# Side-chain substitutions in a minibinder for a PqqD family protein

The target was a PqqD family protein from Sphingobacterium.

Target sequence: MRTLRQDLVLRKVGDDYIMVDPGQGMVDLSKVHTLNETAAWLWENLTGKDVTVERVAGLLCERFEVTQERATSDALALIREFEVAGLFEA

Starting minibinder: RIRIRRNLSARDRRRVERIIRELRRMAREYLRELGLEDEYEPEYEVEPYPPRGGGEPALRFLIRYRFRRIRQ

A model of the two together, with the target as the first chain:
């Protein structure tokens, strides 16, 4: 099971979306992730849910006029980006 | 003080500037609550996330920040 980190809160700044992510250590830097509008919408609609390629692709098809094949590809890419950025619960 | 590791488009630079303006306001309020407003200031480093193939990446850029002591 893969779920979004619940300690991260999405905040809108103008037309942009950010999440402040605390770093490690006393001199560590706080990180701020900047999400595009689609990613922010997905974050809000995936919170508290099992994040699967199928669920993300379904949401993309619901909101956008895209093929299932394109939605699946975009879902895979987004999940990889979120994983590399450390946005899933351990 | 803002350090950008890679060139950004004019649109993305405006986005970064708007976001950092808000982050600076938040940092000053935090420092004020601690009584350190005149001793520290935030320093920012902006790094774009690498492209992930087809289409616009979900994550645009990463901003790192830390507090730096102001010389007196």
């Amino acid at each position: 099971m893969r779920t979004l980190r619940q300690d991260l809160v999405l905040r809108k700044v103008g037309d942009d979306y950010i999440m402040v992510d605390p770093g490690q250590g006393m001199v560590d830097l706080s990180k701020v992730h900047t999400l595009n509008e689609t990613a922010a919408w997905l974050w809000e609609n995936l919170t508290g849910k099992d994040v699967t390629v199928e669920r993300v692709a379904g949401l993309l098809c619901e909101r956008f006029e895209v093929t299932q094949e394109r939605a699946t590809s975009d879902a895979l890419a987004l999940i990889r980006e979120f994983e590399v950025a450390g946005l899933f619960e351990a | 003080r803002i350090r950008i590791r890679r060139n950004l488009s004019a649109r993305d630079r405006r986005r970064v500037e708007r976001i950092i303006r808000e982050l600076r306001r938040m940092a000053r309020e935090y420092l004020r609550e601690l009584g350190l407003e005149d001793e520290y200031e935030p320093e920012y480093e902006v790094e774009p996330y690498p492209p992930r193939g087809g289409g616009e990446p979900a994550l645009r850029f990463l901003i790192r920040y830390r507090f730096r002591r102001i010389r007196q």

All structures and outcomes described here were computed, so the rankings reflect predicted interfaces rather than measured affinities.

## Candidate 1

R60Q + F61Y + R66K ranked lower than the starting design. In the binder's loop and third strand, Q60 and Y61 kept their backbone hydrogen bonds with target T34, and K66 still met target L29. These nearly unchanged contacts did not explain the decline.

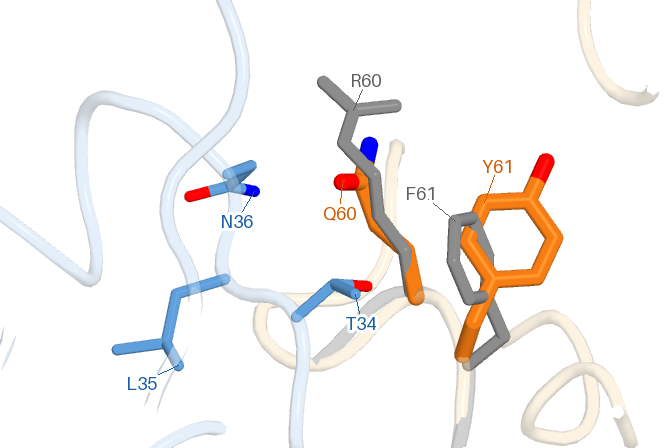
R60Q and F61Y beside target T34, L35 and N36, with old side chains gray, new ones orange and target residues blue. Here and below, any dashes link polar atoms that lie close in one sampled model; some don't hold up in repeat predictions, and the text doesn't count them.

## Candidate 2

E22M + A58I + R66Q was predicted to diminish binding. Methionine in the binder's helix could not retain E22's salt bridge with target R11, and Q66 left target L29. The larger I58 reached target A39, but the binder loop lost its backbone hydrogen bonds to target E81. The polar losses may have outweighed the added packing.

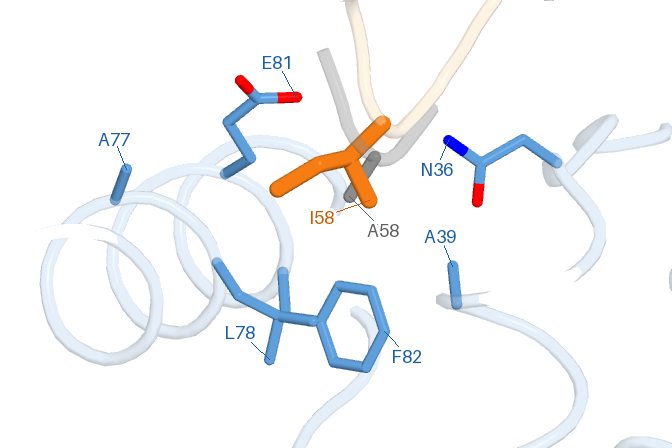
A58I among target N36, A39, L78 and E81.

## Candidate 3

R18A + F61W + I63R ranked below the starting design and yielded no reliable model of the complex. Alanine removed the helix charge that had paired with target D16, while R63 put a charge where the binder strand had paired with hydrophobic target V32. Either could have contributed.

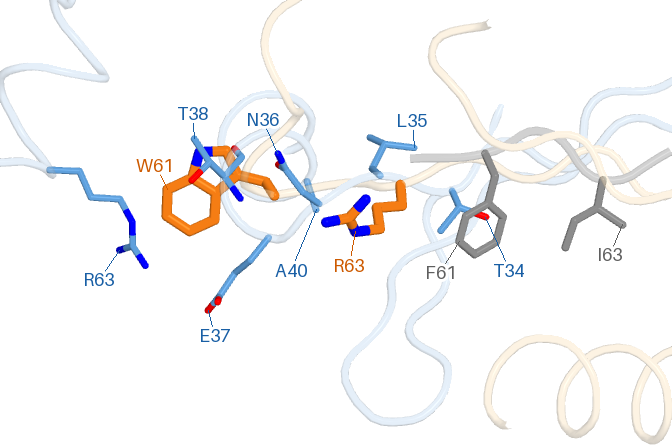
F61W and I63R overlaid on the earlier pose, near target T34, L35 and N36.

## Candidate 4

R15H + L62I + I63M was predicted to bind far worse, and its placement was uncertain. Histidine, usually neutral, was probably a poor replacement in binder R15's salt bridge with target D16. The other substitutions reshaped strand side chains beside target K31 and V32.

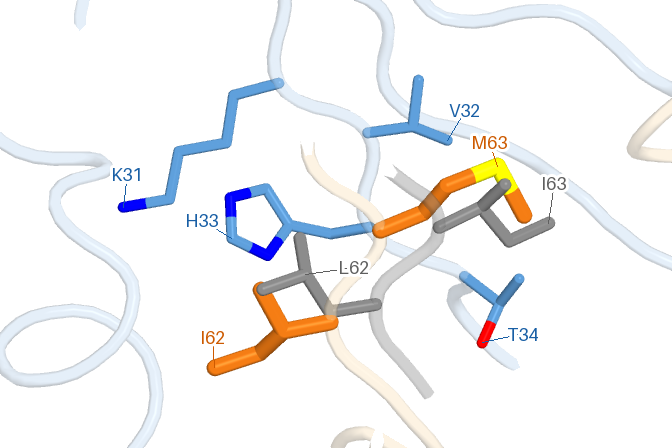
I63M and L62I alongside target K31, V32, H33 and T34.

## Candidate 5

With I19Y + L23N + A58Q + R60Q, the design ranked far lower. No dependable binding arrangement emerged. Helix residues I19 and L23 had covered target I18 and V32, respectively, so a bulky tyrosine and a polar asparagine may have suited this nonpolar patch poorly.

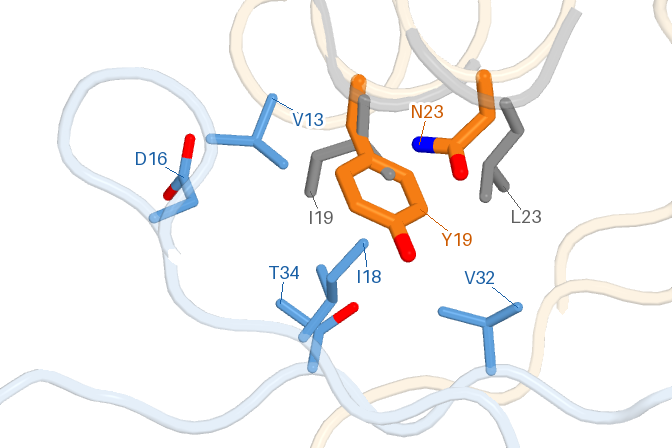
I19Y and L23N superimposed on the earlier pose, with target V13, D16, I18 and V32.

## Candidate 6

R15Q + L59V + F61Y + Y65F was predicted to diminish binding greatly, leaving the binder's position unresolved. Its loop residue L59 had nestled among target L35, E81, F82 and L87, which the shorter valine might not span. Glutamine also removed a positive charge facing target D16.

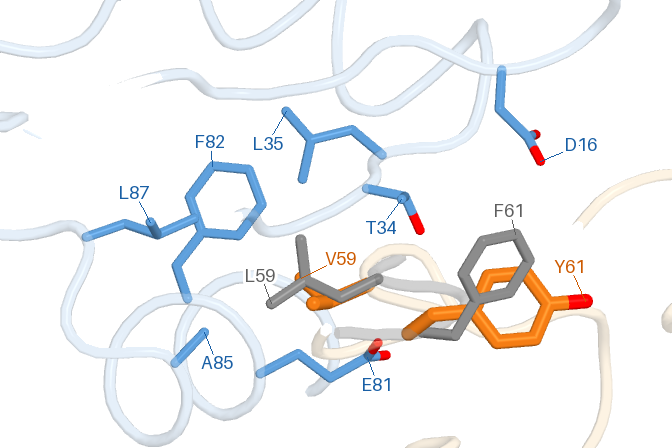
L59V and F61Y with target T34, L35, F82 and L87.

## Candidate 7

R60P + R64Y + Y65L was predicted to boost binding greatly and became the running best. Proline, lacking an amide hydrogen, gave up a backbone hydrogen bond with target T34 but rested against target L35. Binder Y64 added target K31 to the existing L29 contact, while L65 kept the backbone bond with target S30 but lost the tyrosine's packing.

Elsewhere, binder Y30 and L34 engaged target M26, and binder Y40 met target V27. A stiffer binder loop and wider coverage of this target loop may explain the gain, although no substitution was tested alone.

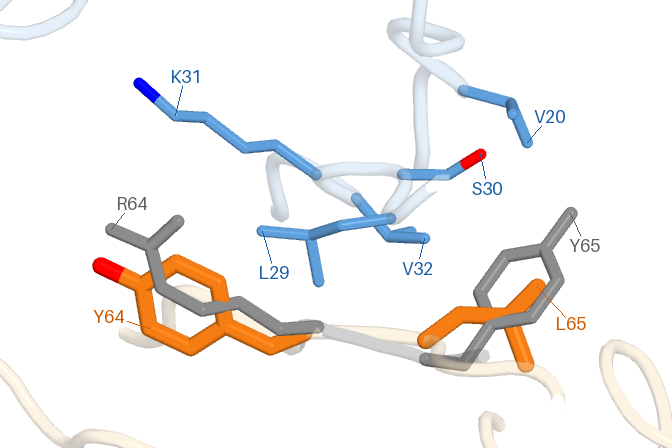
Y65L and R64Y beside target L29, S30, K31 and V32.

## Candidate 8

I19F + Y30F + L31I + L59Y ranked far below the running best, candidate 7. The complex could not be modelled with confidence. Binder F30 lacked the hydroxyl that had bonded to the backbone of target M26, and rings at binder positions 19 and 59 may have crowded sites fitted by aliphatic side chains.

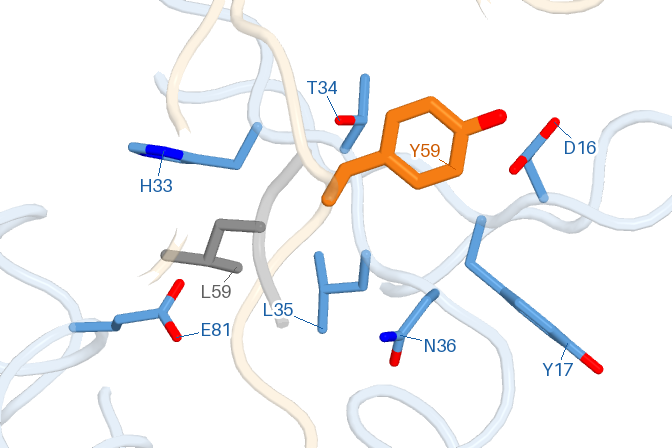
L59Y placed on the earlier pose, near target H33, T34, L35 and E81.

## Candidate 9

A58L + L59N + F67M was predicted to bind much worse. Binder L58 added contacts with target T38 and A39, but N59 exchanged leucine's hydrophobic packing for a hydrogen bond to the backbone of target T34. Binder M67 only grazed target V27, and Y30 lost its bond to target M26. Vacating the leucine site was a plausible major cost.

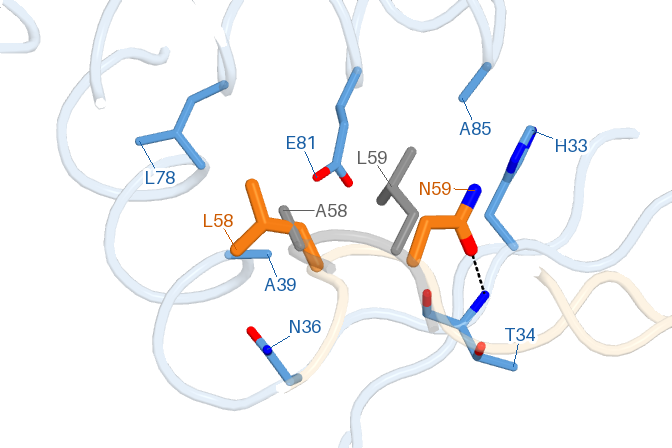
A58L and L59N among target T34, A39, L78 and E81.

## Candidate 10

N7P + Y49R + R52Y + F61W ranked higher than candidate 7 and was carried forward as the running best. Binder loop positions 49 and 52 had lacked stable contacts in candidate 7. Now R49 lay against target A85 and Y52 against target R80 and E81, suggesting a benefit from covering more of that helix. Binder W61 preserved the bonds with target T34, which P60 and I63 now also touched. Binder P7 made no lasting contact.

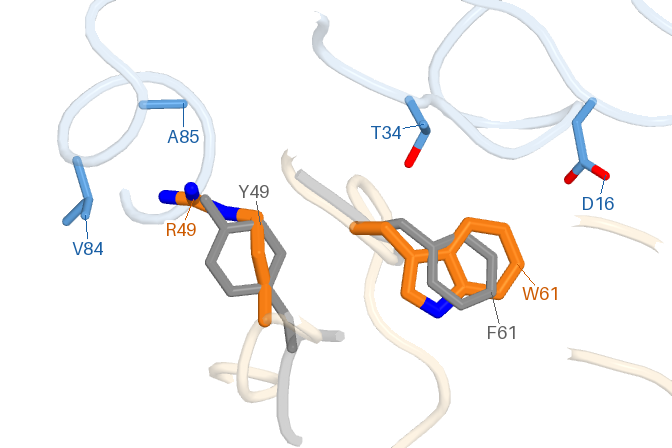
F61W and Y49R with target D16, T34, V84 and A85.

## Candidate 11

L23W + W61Y + I63W + L65Y ranked far lower than the new running best, with no trustworthy placement. Binder L23 had contacted target I18 and V32, and binder I63 had lain against target T34. Tryptophan at both positions may have overfilled the space where helix and strand met the target.

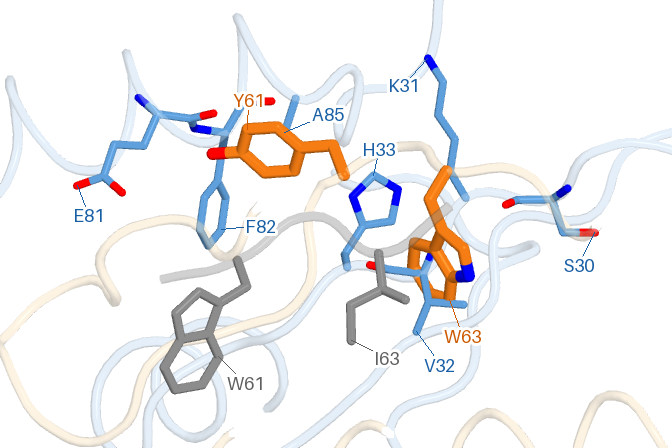
W61Y and I63W overlaid on the earlier pose, with target S30, K31, V32 and H33.

## Candidate 12

E22I + Y52P + L59M + R66V was predicted to bind worse. Flexible, nonpolar M59 retained leucine's partners and added target H33 and A85. However, binder I22 lost the salt bridge with target R11, P52 traded target R80 and E81 for A77, and V66 left target L29. These losses offered a likelier explanation than the methionine.

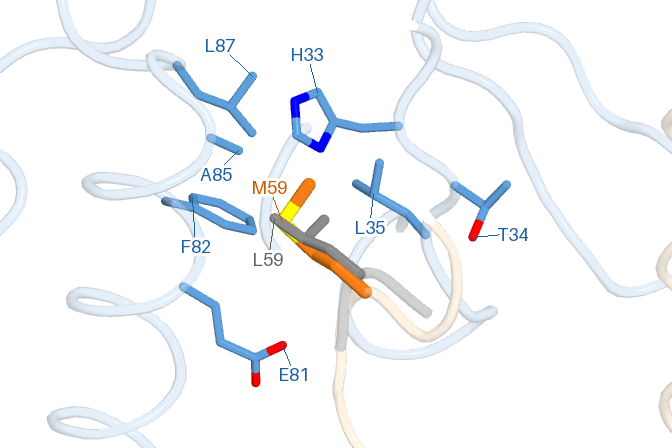
L59M among target H33, L35, F82, A85 and L87.

## Candidate 13

L34R + E43D + W61F left the ranking essentially unchanged and was not carried forward. Binder positions 34 and 43 had no persistent target contact before or after. F61 made the same backbone bonds with target T34 as tryptophan, suggesting that the larger ring was dispensable.

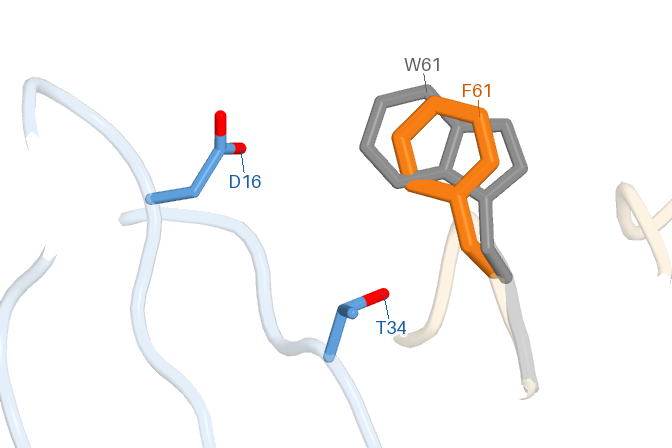
W61F beside target D16 and T34.

## Candidate 14

For R15Q + I19L + E56W + P57D, predicted binding was far worse, and the geometry was unreliable. The binder again lost the R15 charge that had complemented target D16. Replacing P57, whose backbone had bonded to target N36, may also have loosened the binder loop.

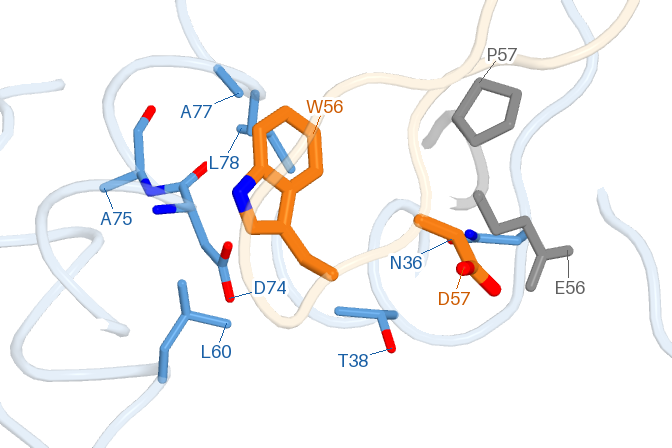
E56W and P57D superimposed on the earlier pose, near target N36, T38, D74 and L78.

## Candidate 15

I19T + R49K + L59Y ranked far lower, and the binder shifted on the target. Its smaller, more polar T19 only brushed target V13 and I18, while K49 moved from target A85 to E81. Binder Y59 touched target E81 and A85 but no longer L35, F82 or L87, suggesting that the ring did not fit leucine's site.

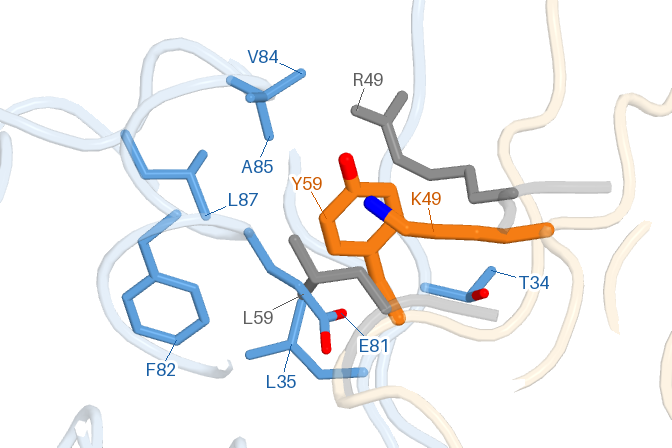
L59Y and R49K with target L35, E81, F82, A85 and L87.

## Candidate 16

E22L + M26K + P57K + P60Y was predicted to diminish binding sharply. No credible complex was obtained. Binder E22 and M26 had both met target R11, so removing the acid and adding lysine may have turned attraction into repulsion. Losing both prolines could also have made the loop more mobile.

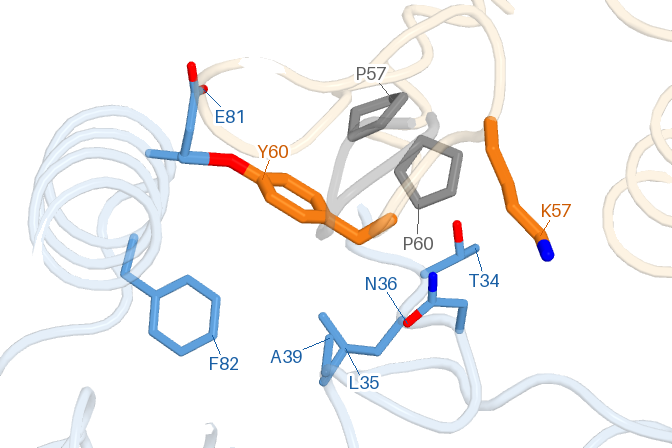
P60Y and P57K near target T34, L35, N36 and E81.

## Candidate 17

E22D + P57N + Y64N ranked much lower, with an uncertain binding mode. Aspartate kept the charge but may have been too short to pair well with target R11. Binder N64 also lacked the ring that had covered target L29 and K31, and these effects could not be separated from the proline's loss.

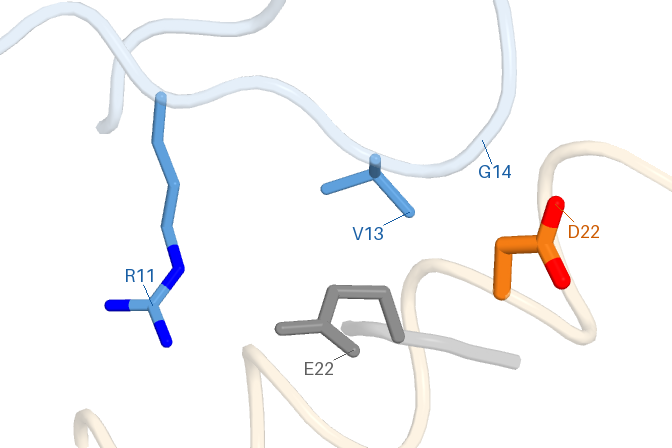
E22D beside target R11, V13 and G14.

## Candidate 18

Y30E + L59V + L65Y was predicted to bind far worse. Binder E30 lost contact with target M26, and V59 only skimmed target T34 and L35. Restoring binder Y65 recovered packing against target S30 and V32, apparently too little to compensate.

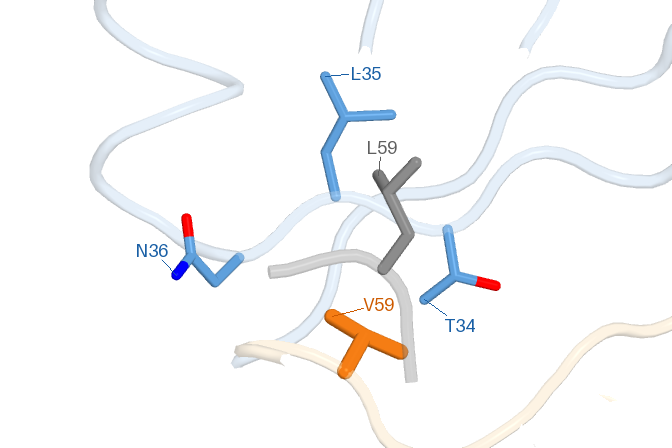
L59V near target T34, L35 and N36, with the old binder overlaid on the new pose.

## What the target wants from a binder

Candidate 10 was the best design overall, ranking far higher than the start. It carried N7P + Y49R + R52Y + R60P + F61W + R64Y + Y65L.

Final minibinder: RIRIRRPLSARDRRRVERIIRELRRMAREYLRELGLEDEYEPEYEVEPRPPYGGGEPALPWLIYLRFRRIRQ

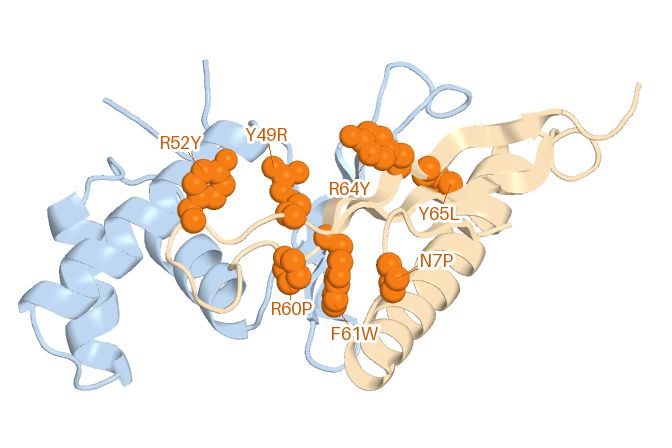
The final complex, with the target pale blue, the binder pale orange and side chains that differ from the start as orange spheres.

The predictions favored a binder strand whose backbone at positions 61, 63 and 65 paired with target T34, V32 and S30. Phenylalanine or tryptophan served at binder position 61, and the largest gain came with P60, Y64 and L65 together. In the preceding loop, the models favored leucine at position 59, reaching target L35, F82 and L87. Methionine preserved those contacts, though in a lower-ranked candidate, whereas valine, asparagine and tyrosine did not.

On the binder helix, the preferred pattern was complementary charge around a nonpolar center: R15 facing target D16, E22 facing target R11, and aliphatic I19 and L23 covering target V13, I18 and V32. At the edges, binder Y30 supplied a hydroxyl to the backbone of target M26, while binder R49 and Y52 lay along a target helix.

Because substitutions always came in groups, these preferences remain inferences. Taken together, the predictions argued against removing the helix's salt bridges, placing large rings at binder positions 19, 23 or 63, and putting a short, polar or aromatic side chain at position 59.